# An antibody Fv against an Acidovorax antibiotic biosynthesis monooxygenase

Target sequence: MPANHAKTHRATARFRIDKFAAPTPAVDEFVAQMKHLQTTLQAQPGCTHAAVLTDLGGPGRFNVLTWVEWQDQASVDAAAAVMQKQFASSGFDPKAFMQRLGVDGDLGVYAAV

Starting heavy (HC) and light (LC) chains, each numbered sequentially: VH: QVQLVQSGAEVKKPGSSVKVSCKASGGTFSSYNISWVRQAPGQGLEWMGWINPLYGVTNYAQKFQGRVIITADESSNTAYMELNSLKSEDTAVYYCAKDIASYSEDSGYYTSEYEVIWGQGTMVTVSS VL: DIVLTQTPLSLPVSLGDQASISCRSSQSLLEYTFFVYLHWYLQKPGQSPKLLIYKASNRASGVPDRFSGSGSGTDFTLKISRVEAEDLGVYFCSQDLLFRPETFGAGTKLELK

The two are predicted to dock like this:
């Protein structure tokens, strides 16, 4: 195996991948808010990619997926702090938002293998 | 001010079922999840599940999956929790709770103050 | 499930004492959300739990300023600067991270010596 096979740059990348089950009447409002939040995240240092994806009618229960890539864990932590302050000052409460729209989900952060 | 009023105490035999009601008064019911939490005598609190009354979406704790049914009747502002195949270890006080009560109807996304409203509790005793 | 470990389980005090109660989480409560959904309740005999502190450090409406909450990540503390008779009872911490099963600490009984 080549000595540079385990390059450290890819080992530090972080992937925030969230899956959501949004009721059909709530999907458009939910997606619009997710895109709005990603606009702030994309502006943060260390964000390398962001997308909001929709299911094409498959058998799974999740119909919306959000994908955000980060250079390293420090970038994830710094962005979380910015978002916490923004939500606190505006009064936006993600839990109240999800409850109002009847959204359930599965949140996750991953590293590349 | 929103209040949650629960049905009265019940005594049940093992193998039977119980259905506890939770009626909201003094405010809107459908804008928030209703959670069910129980407390065995001298024990801590244990979350059972929630319902979104507007869409009927439910989520159950794995321990109770298959035995618990949570429903809501928006027209009467009442949620229900039914627990089947009762055992003696199901003896507990059962609470309903509303996670966020000061939620603005117009904004839908913003709160000025976090609040949790609990029902008074319903004692369910399971004995042979 | 996220386990919350409270210490001590029993805390004997004299009126006027300072009291401190610890809640330790088996997982970081910040890791996947922008808020720390860690709350403190007081339950008196025969009563429903009453919210004291929400999101680690915010006092609920009507809660005296002798109560304070602090902490982040996995370690959280509730402090009472000067215990009064009305403060006696069982204190619970709870977490209700978005889309995760809600869990509670076992409780700390604050009681007179």
């Amino acid at each position: 195996m080549p000595a540079n096979h385990a390059k450290t740059h890819r080992a530090t990348a972080r992937f925030r991948i969230d899956k959501f089950a949004a009721p059909t009447p709530a999907v458009d409002e939910f997606v619009a808010q997710m895109k709005h939040l990603q606009t702030t995240l994309q502006a943060q240092p260390g964000c390398t990619h962001a997308a909001v994806l929709t299911d094409l009618g498959g058998p799974g229960r999740f119909n919306v997926l959000t994908w955000v890539e980060w250079q390293d864990q420090a970038s994830v932590d710094a962005a979380a702090a910015v978002m916490q302050k923004q939500f606190a000052s505006s009064g936006f409460d993600p839990k109240a938002f999800m409850q109002r729209l009847g959204v359930d989900g599965d949140l996750g952060v991953y590293a590349a293998v | 001010q929103v209040q949650l009023v629960q049905s009265g105490a019940e005594v049940k035999k093992p193998g039977s079922s119980v259905k506890v009601s939770c009626k909201a008064s003094g405010g809107t019911f459908s804008s928030y999840n209703i959670s069910w939490v129980r407390q065995a005598p001298g024990q801590g609190l244990e979350w059972m599940g929630w319902i979104n009354p507007l869409y009927g979406v439910t989520n159950y704790a794995q321990k109770f999956q298959g035995r618990v049914i949570i429903t809501a009747d928006e027209s009467s502002n009442t949620a229900y929790m039914e627990l089947n195949s009762l055992k003696s270890e199901d003896t507990a006080v059962y609470y309903c709770a509303k996670d966020i009560a000061s939620y603005s109807e117009d904004s839908g996304y913003y709160t000025s103050e976090y609040e949790v409203i609990w029902g008074q509790g319903t004692m369910v005793t399971v004995s042979s | 499930d996220i386990v919350l470990t409270q210490t001590p389980l029993s805390l004997p005090v004299s009126l006027g004492d300072q009291a401190s109660i610890s809640c330790r989480s088996s997982q970081s409560l910040l890791e996947y959300t922008f808020f720390v959904y860690l709350h403190w309740y007081l339950q008196k005999p025969g009563q429903s739990p009453k919210l004291l502190i929400y999101k680690a450090s915010n006092r609920a409406s009507g809660v005296p300023d002798r109560f304070s909450g602090s902490g982040s990540g996995t370690d959280f503390t509730l402090k009472i600067s000067r215990v009064e008779a009305e403060d006696l009872g069982v204190y619970f911490c709870s977490q209700d991270l978005l889309f995760r099963p809600e869990t509670f600490g076992a409780g700390t009984k604050l009681e007179l010596k």

Every structure and binding outcome here was predicted by computation rather than measured.

## CDR-L1 and the other loops

Step 1. For the HC N33D, LC Y32G variant, predicted binding strength shrank. HC Asp33 still lay against target Gln99. In CDR-L1, LC Gly32 kept the backbone hydrogen bond to target Arg16 but lost the ring that had covered the target's Leu107–Val109 strand, a plausible cost.

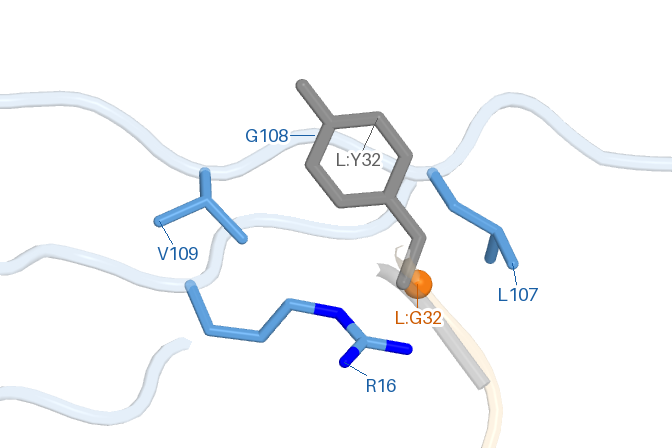
LC Y32G near target Arg16 and Leu107–Val109, with old side chains gray, new ones orange and target residues blue. Here and below, any dashes link polar atoms that lie close in one sampled model; the description keeps to bonds found in a majority of the models.

Step 2. Carrying HC Y109I and LC K55R, the binder was predicted to bind like the parent sequence, which was retained. In CDR-H3, HC Ile109 touched target Gly91 instead of Phe92. LC Arg55 preserved the salt bridge to target Asp93, suggesting that either positive side chain served.

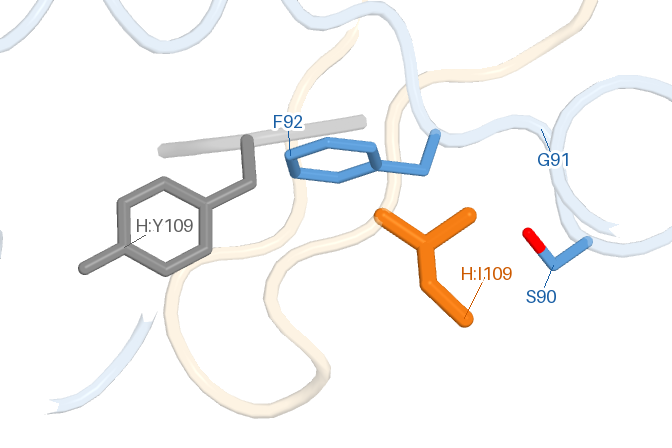
HC Y109I near target Gly91 and Phe92, with the old binder laid onto the new pose.

Step 3. For LC E31Y, Y37W and L98V, the computed outlook was likely negative. LC Tyr31 only grazed the target, LC Trp37 still met target Lys95, and LC Val98 still met Lys95 and Met98. Elsewhere, CDR-H2 lost some packing and LC Tyr32 left target Leu107, so the altered bulk may have disturbed the fit.

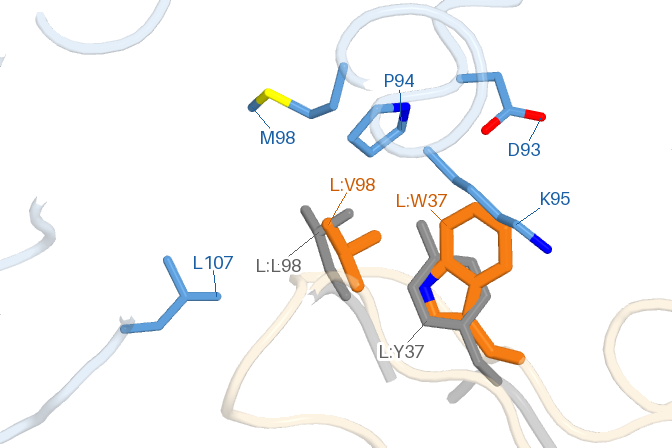
LC L98V and Y37W near target Lys95 and Met98.

## CDR-H3 and CDR-L3

Step 4. With HC Y110L and LC F99I in place, the modelled binder appeared to underperform the parent sequence. HC Leu110 traded target Phe92 for Asp93 and a backbone hydrogen bond with Gly91. In CDR-L3, LC Phe99 had spanned target Phe20, Met98, Val103–Gly105 and Leu107. Isoleucine reached only Met98, Gly105 and Leu107, perhaps too small for this largely nonpolar patch.

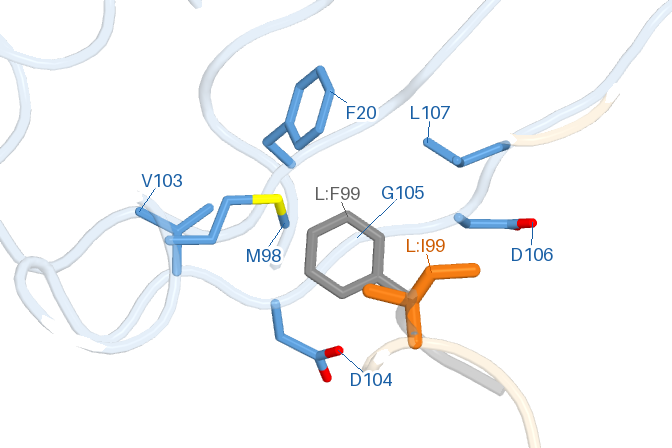
LC F99I near target Phe20, Met98 and Val103–Leu107.

Step 5. For the HC I100S, Y110G, T111N variant, predicted binding strength persisted, and the parent sequence stayed. HC residues 100 and 111 lost only glancing contacts, while HC Gly110 gave up the ring's packing on target Phe92. That ring seemed dispensable, pointing toward LC F99I as the costlier edit in step 4.

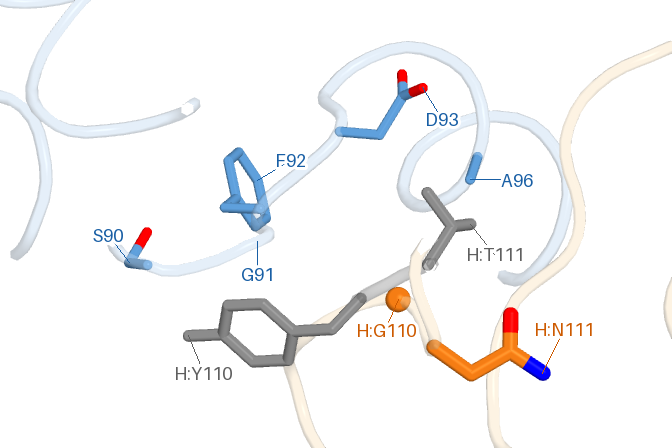
HC Y110G and T111N near target Gly91 and Phe92.

Step 6. Carrying HC N33S and LC F99Q, the binder was predicted to bind far worse than the parent sequence. HC Ser33 still touched target Gln99. LC Gln99 formed hydrogen bonds to target Asp104 and the Gly105 backbone but abandoned Phe20, Met98, Val103 and Leu107. Polar bonds, which compete with water, apparently could not replace that hydrophobic packing.

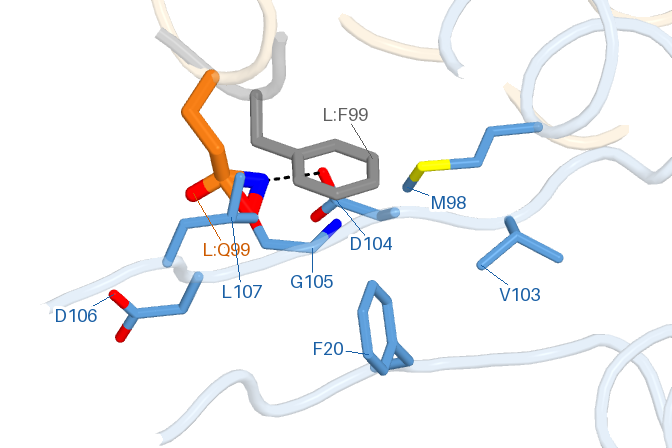
LC F99Q near target Phe20, Met98 and Val103–Leu107.

## CDR-L1 and CDR-H2

Step 7. For HC L54W with LC Y32D and Y37T, the computed outlook was strongly negative. HC residue 54 made no steady contact before or after. LC Asp32 held target Arg16 through the backbone but left Leu107–Val109, and LC Thr37 no longer reached target Lys95. Removing both rings probably explained the drop.

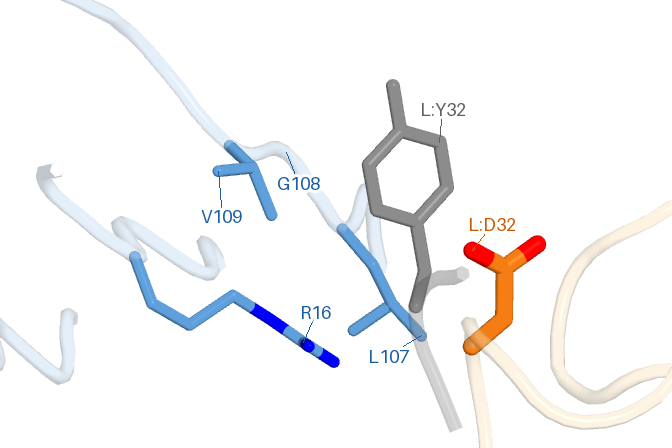
LC Y32D near target Arg16 and Leu107–Val109.

Step 8. With HC T58P, LC V36I and LC R100P in place, the modelled binder appeared to fall far below the parent sequence. No reliable pose emerged. None of the original residues had steadily touched the target, so contacts did not explain this; the prolines may have distorted their loops.

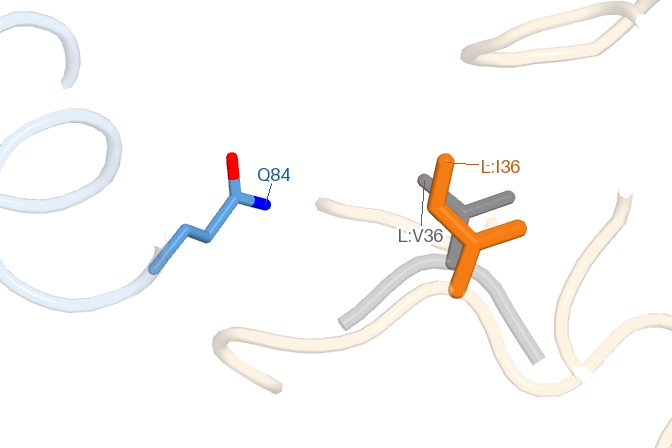
LC V36I near target Gln84.

Step 9. For the LC Y32D, L98Q variant, predicted binding strength shrank. LC Gln98 retained leucine's contacts with target Lys95 and Met98, while LC Asp32 again lost Leu107–Val109. Although never tested alone, every replacement of LC Tyr32 had accompanied a decline, suggesting that the strand needed a broad ring.

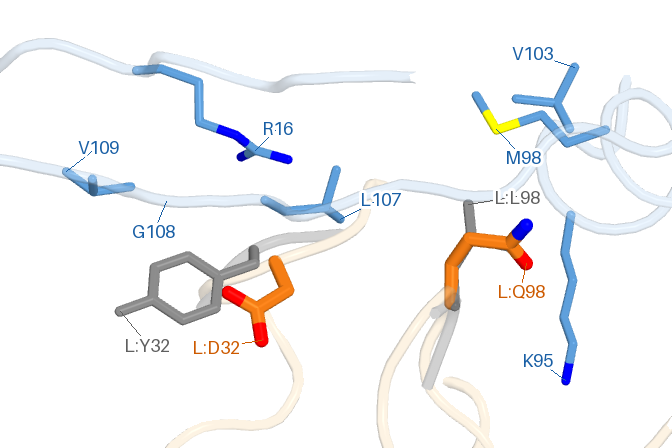
LC L98Q and Y32D near target Lys95, Met98 and Leu107–Val109.

Step 10. Carrying HC E105P, LC T33S and LC F34Y, the binder was predicted to bind better, and it became the parent sequence. HC residue 105 stayed clear of the target, and LC Ser33 brushed target Gln84 instead of Leu107. LC Tyr34 kept an aromatic face against target Ala80, Met83 and Phe87 in a helix, but lost phenylalanine's packing and backbone hydrogen bond with Gln84. These contacts did not explain the gain.

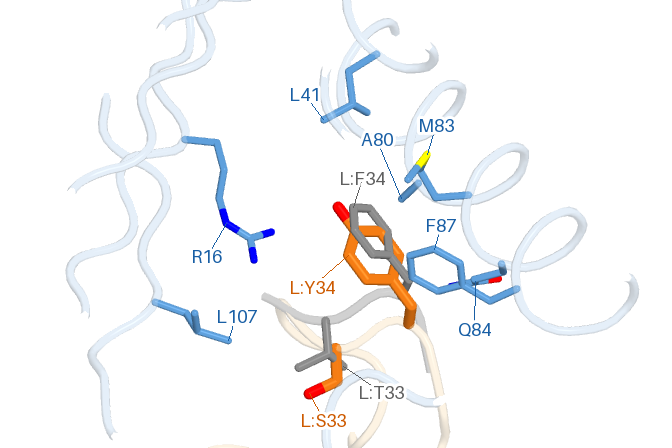
LC F34Y and T33S near target Ala80, Met83, Gln84 and Phe87.

Step 11. For HC N52L and LC Y34W, the computed outlook was likely negative. In CDR-H2, HC Leu52 touched target Gln99 and Gly102 but could not make asparagine's hydrogen bond to the Gln99 backbone. The bulkier LC Trp34 kept target Phe87 but exchanged Ala80 and Met83 for Leu37. Either change could have been responsible.

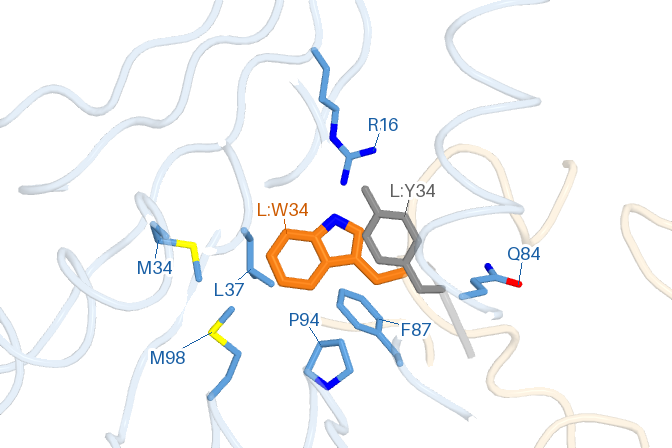
LC Y34W near target Leu37 and Phe87.

## Around the target's Pro94–Leu101 helix

Step 12. With HC Y103W and Y110T in place, the modelled binder appeared to match the parent sequence, which was kept. HC Trp103 lost a hydrogen bond to target Arg100 but lay against Gln99 and Arg100. In this parent, HC Tyr110 had hydrogen-bonded to target Arg100 and the Ala96 backbone and rested on Ala96 and Phe97. Threonine merely grazed Gly91 and Ala96, again suggesting a dispensable ring.

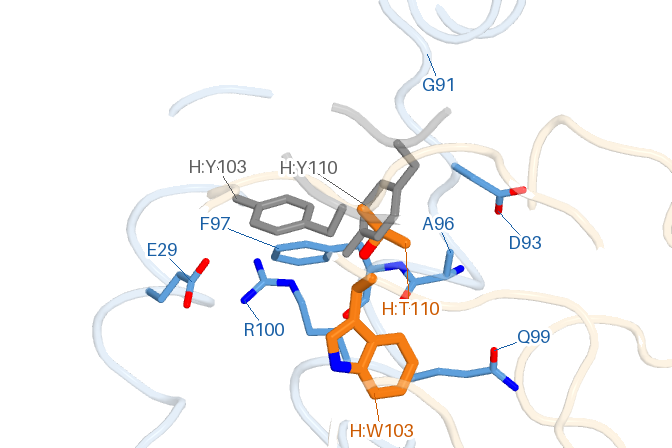
HC Y110T and Y103W near target Ala96, Phe97, Gln99 and Arg100.

Step 13. For the HC S31N, HC A101L, LC E31D variant, predicted binding strength persisted, and the edits were dropped. HC residue 31 still skimmed target Gln99 and Arg100, and LC residue 31 remained out of contact. The longer HC Leu101 settled against target Ala96, without evident benefit.

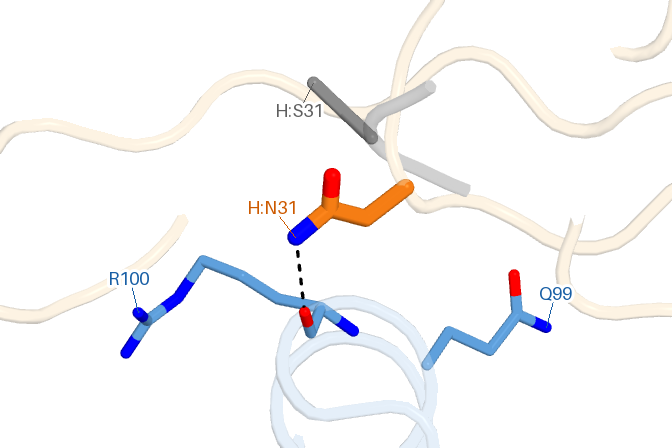
HC S31N near target Gln99 and Arg100.

Step 14. Carrying LC Y34V, Y37P and F99R, the binder was predicted to bind far worse than the parent sequence. Without a reliable pose, new contacts were unknown. The edits removed the rings that had met the target's Phe87 helix, Asp93 and Lys95, and Phe20 patch, respectively. Losing them together, with a charge introduced at a nonpolar site, was the probable cause.

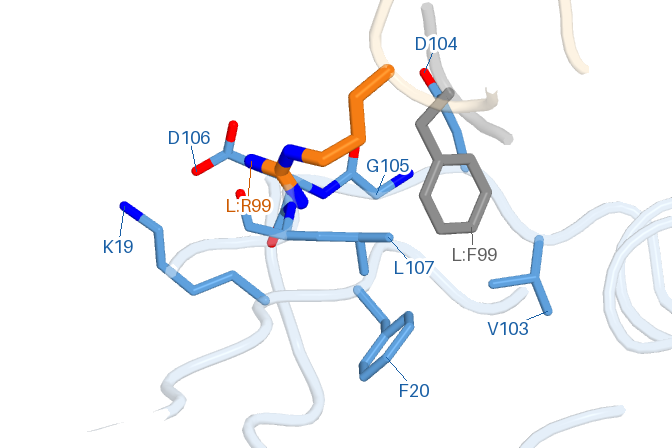
LC F99R near target Phe20 and Val103–Leu107, with the variant laid onto the earlier design's pose.

Step 15. For LC F35I and A56V, the computed outlook was likely positive, and both edits were carried forward. LC Ile35 kept phenylalanine's contacts with target Phe87, Asp93 and Pro94, while LC Val56 made none. HC Tyr109 gained target Gln33, LC Leu30 gained Gln84, and HC Thr111 formed a backbone hydrogen bond with Gly91, although HC Tyr110 left Ala96 and Phe97. The smaller side chain may have let the loops settle differently, but neither edit was isolated.

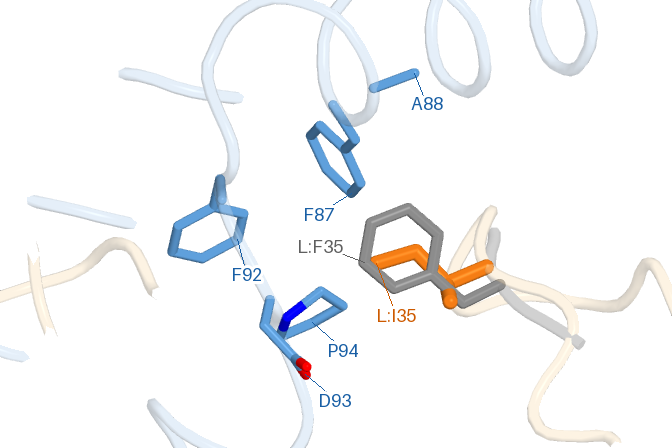
LC F35I near target Phe87, Asp93 and Pro94.

## The whole interface

The best design added HC E105P and LC T33S, F34Y, F35I and A56V to the start, and was predicted to bind better than it, in a confidently modelled complex.

Final sequence: VH: QVQLVQSGAEVKKPGSSVKVSCKASGGTFSSYNISWVRQAPGQGLEWMGWINPLYGVTNYAQKFQGRVIITADESSNTAYMELNSLKSEDTAVYYCAKDIASYSPDSGYYTSEYEVIWGQGTMVTVSS VL: DIVLTQTPLSLPVSLGDQASISCRSSQSLLEYSYIVYLHWYLQKPGQSPKLLIYKVSNRASGVPDRFSGSGSGTDFTLKISRVEAEDLGVYFCSQDLLFRPETFGAGTKLELK

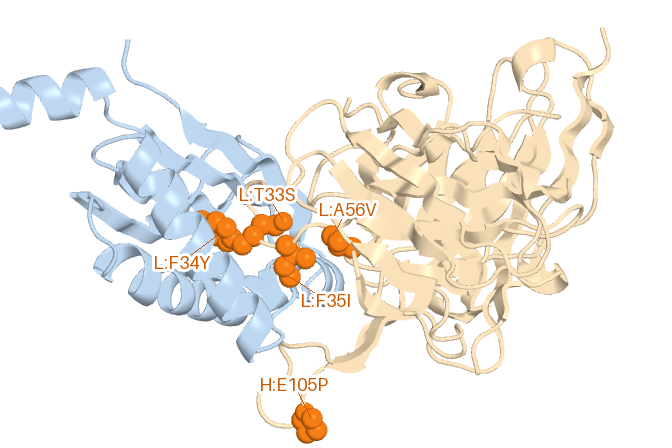
The final complex, with the target pale blue, the binder pale orange and side chains differing from the start as orange spheres.

The predictions favored an interface carried largely by light-chain aromatics: LC Phe99 on the patch around target Phe20 and Met98, LC Tyr32 across target Leu107–Val109, LC Tyr34 against target Ala80, Met83 and Phe87, and LC Tyr37 beside target Asp93 and Lys95. At LC position 35, an aliphatic side chain sufficed.

Around these, the favored designs kept a positive LC residue 55 opposite target Asp93, LC Asp96 opposite target Lys95, and HC Asn52 hydrogen-bonded to the target's Gln99 backbone. Several CDR-H3 positions, notably HC 110, tolerated change.

The predictions argued against small or polar replacements at LC 32, 37 and 99, and gave no support to tryptophan at LC 34 or 37, or proline at HC 58 or LC 100. Because edits always came in groups, each of these preferences remained an inference.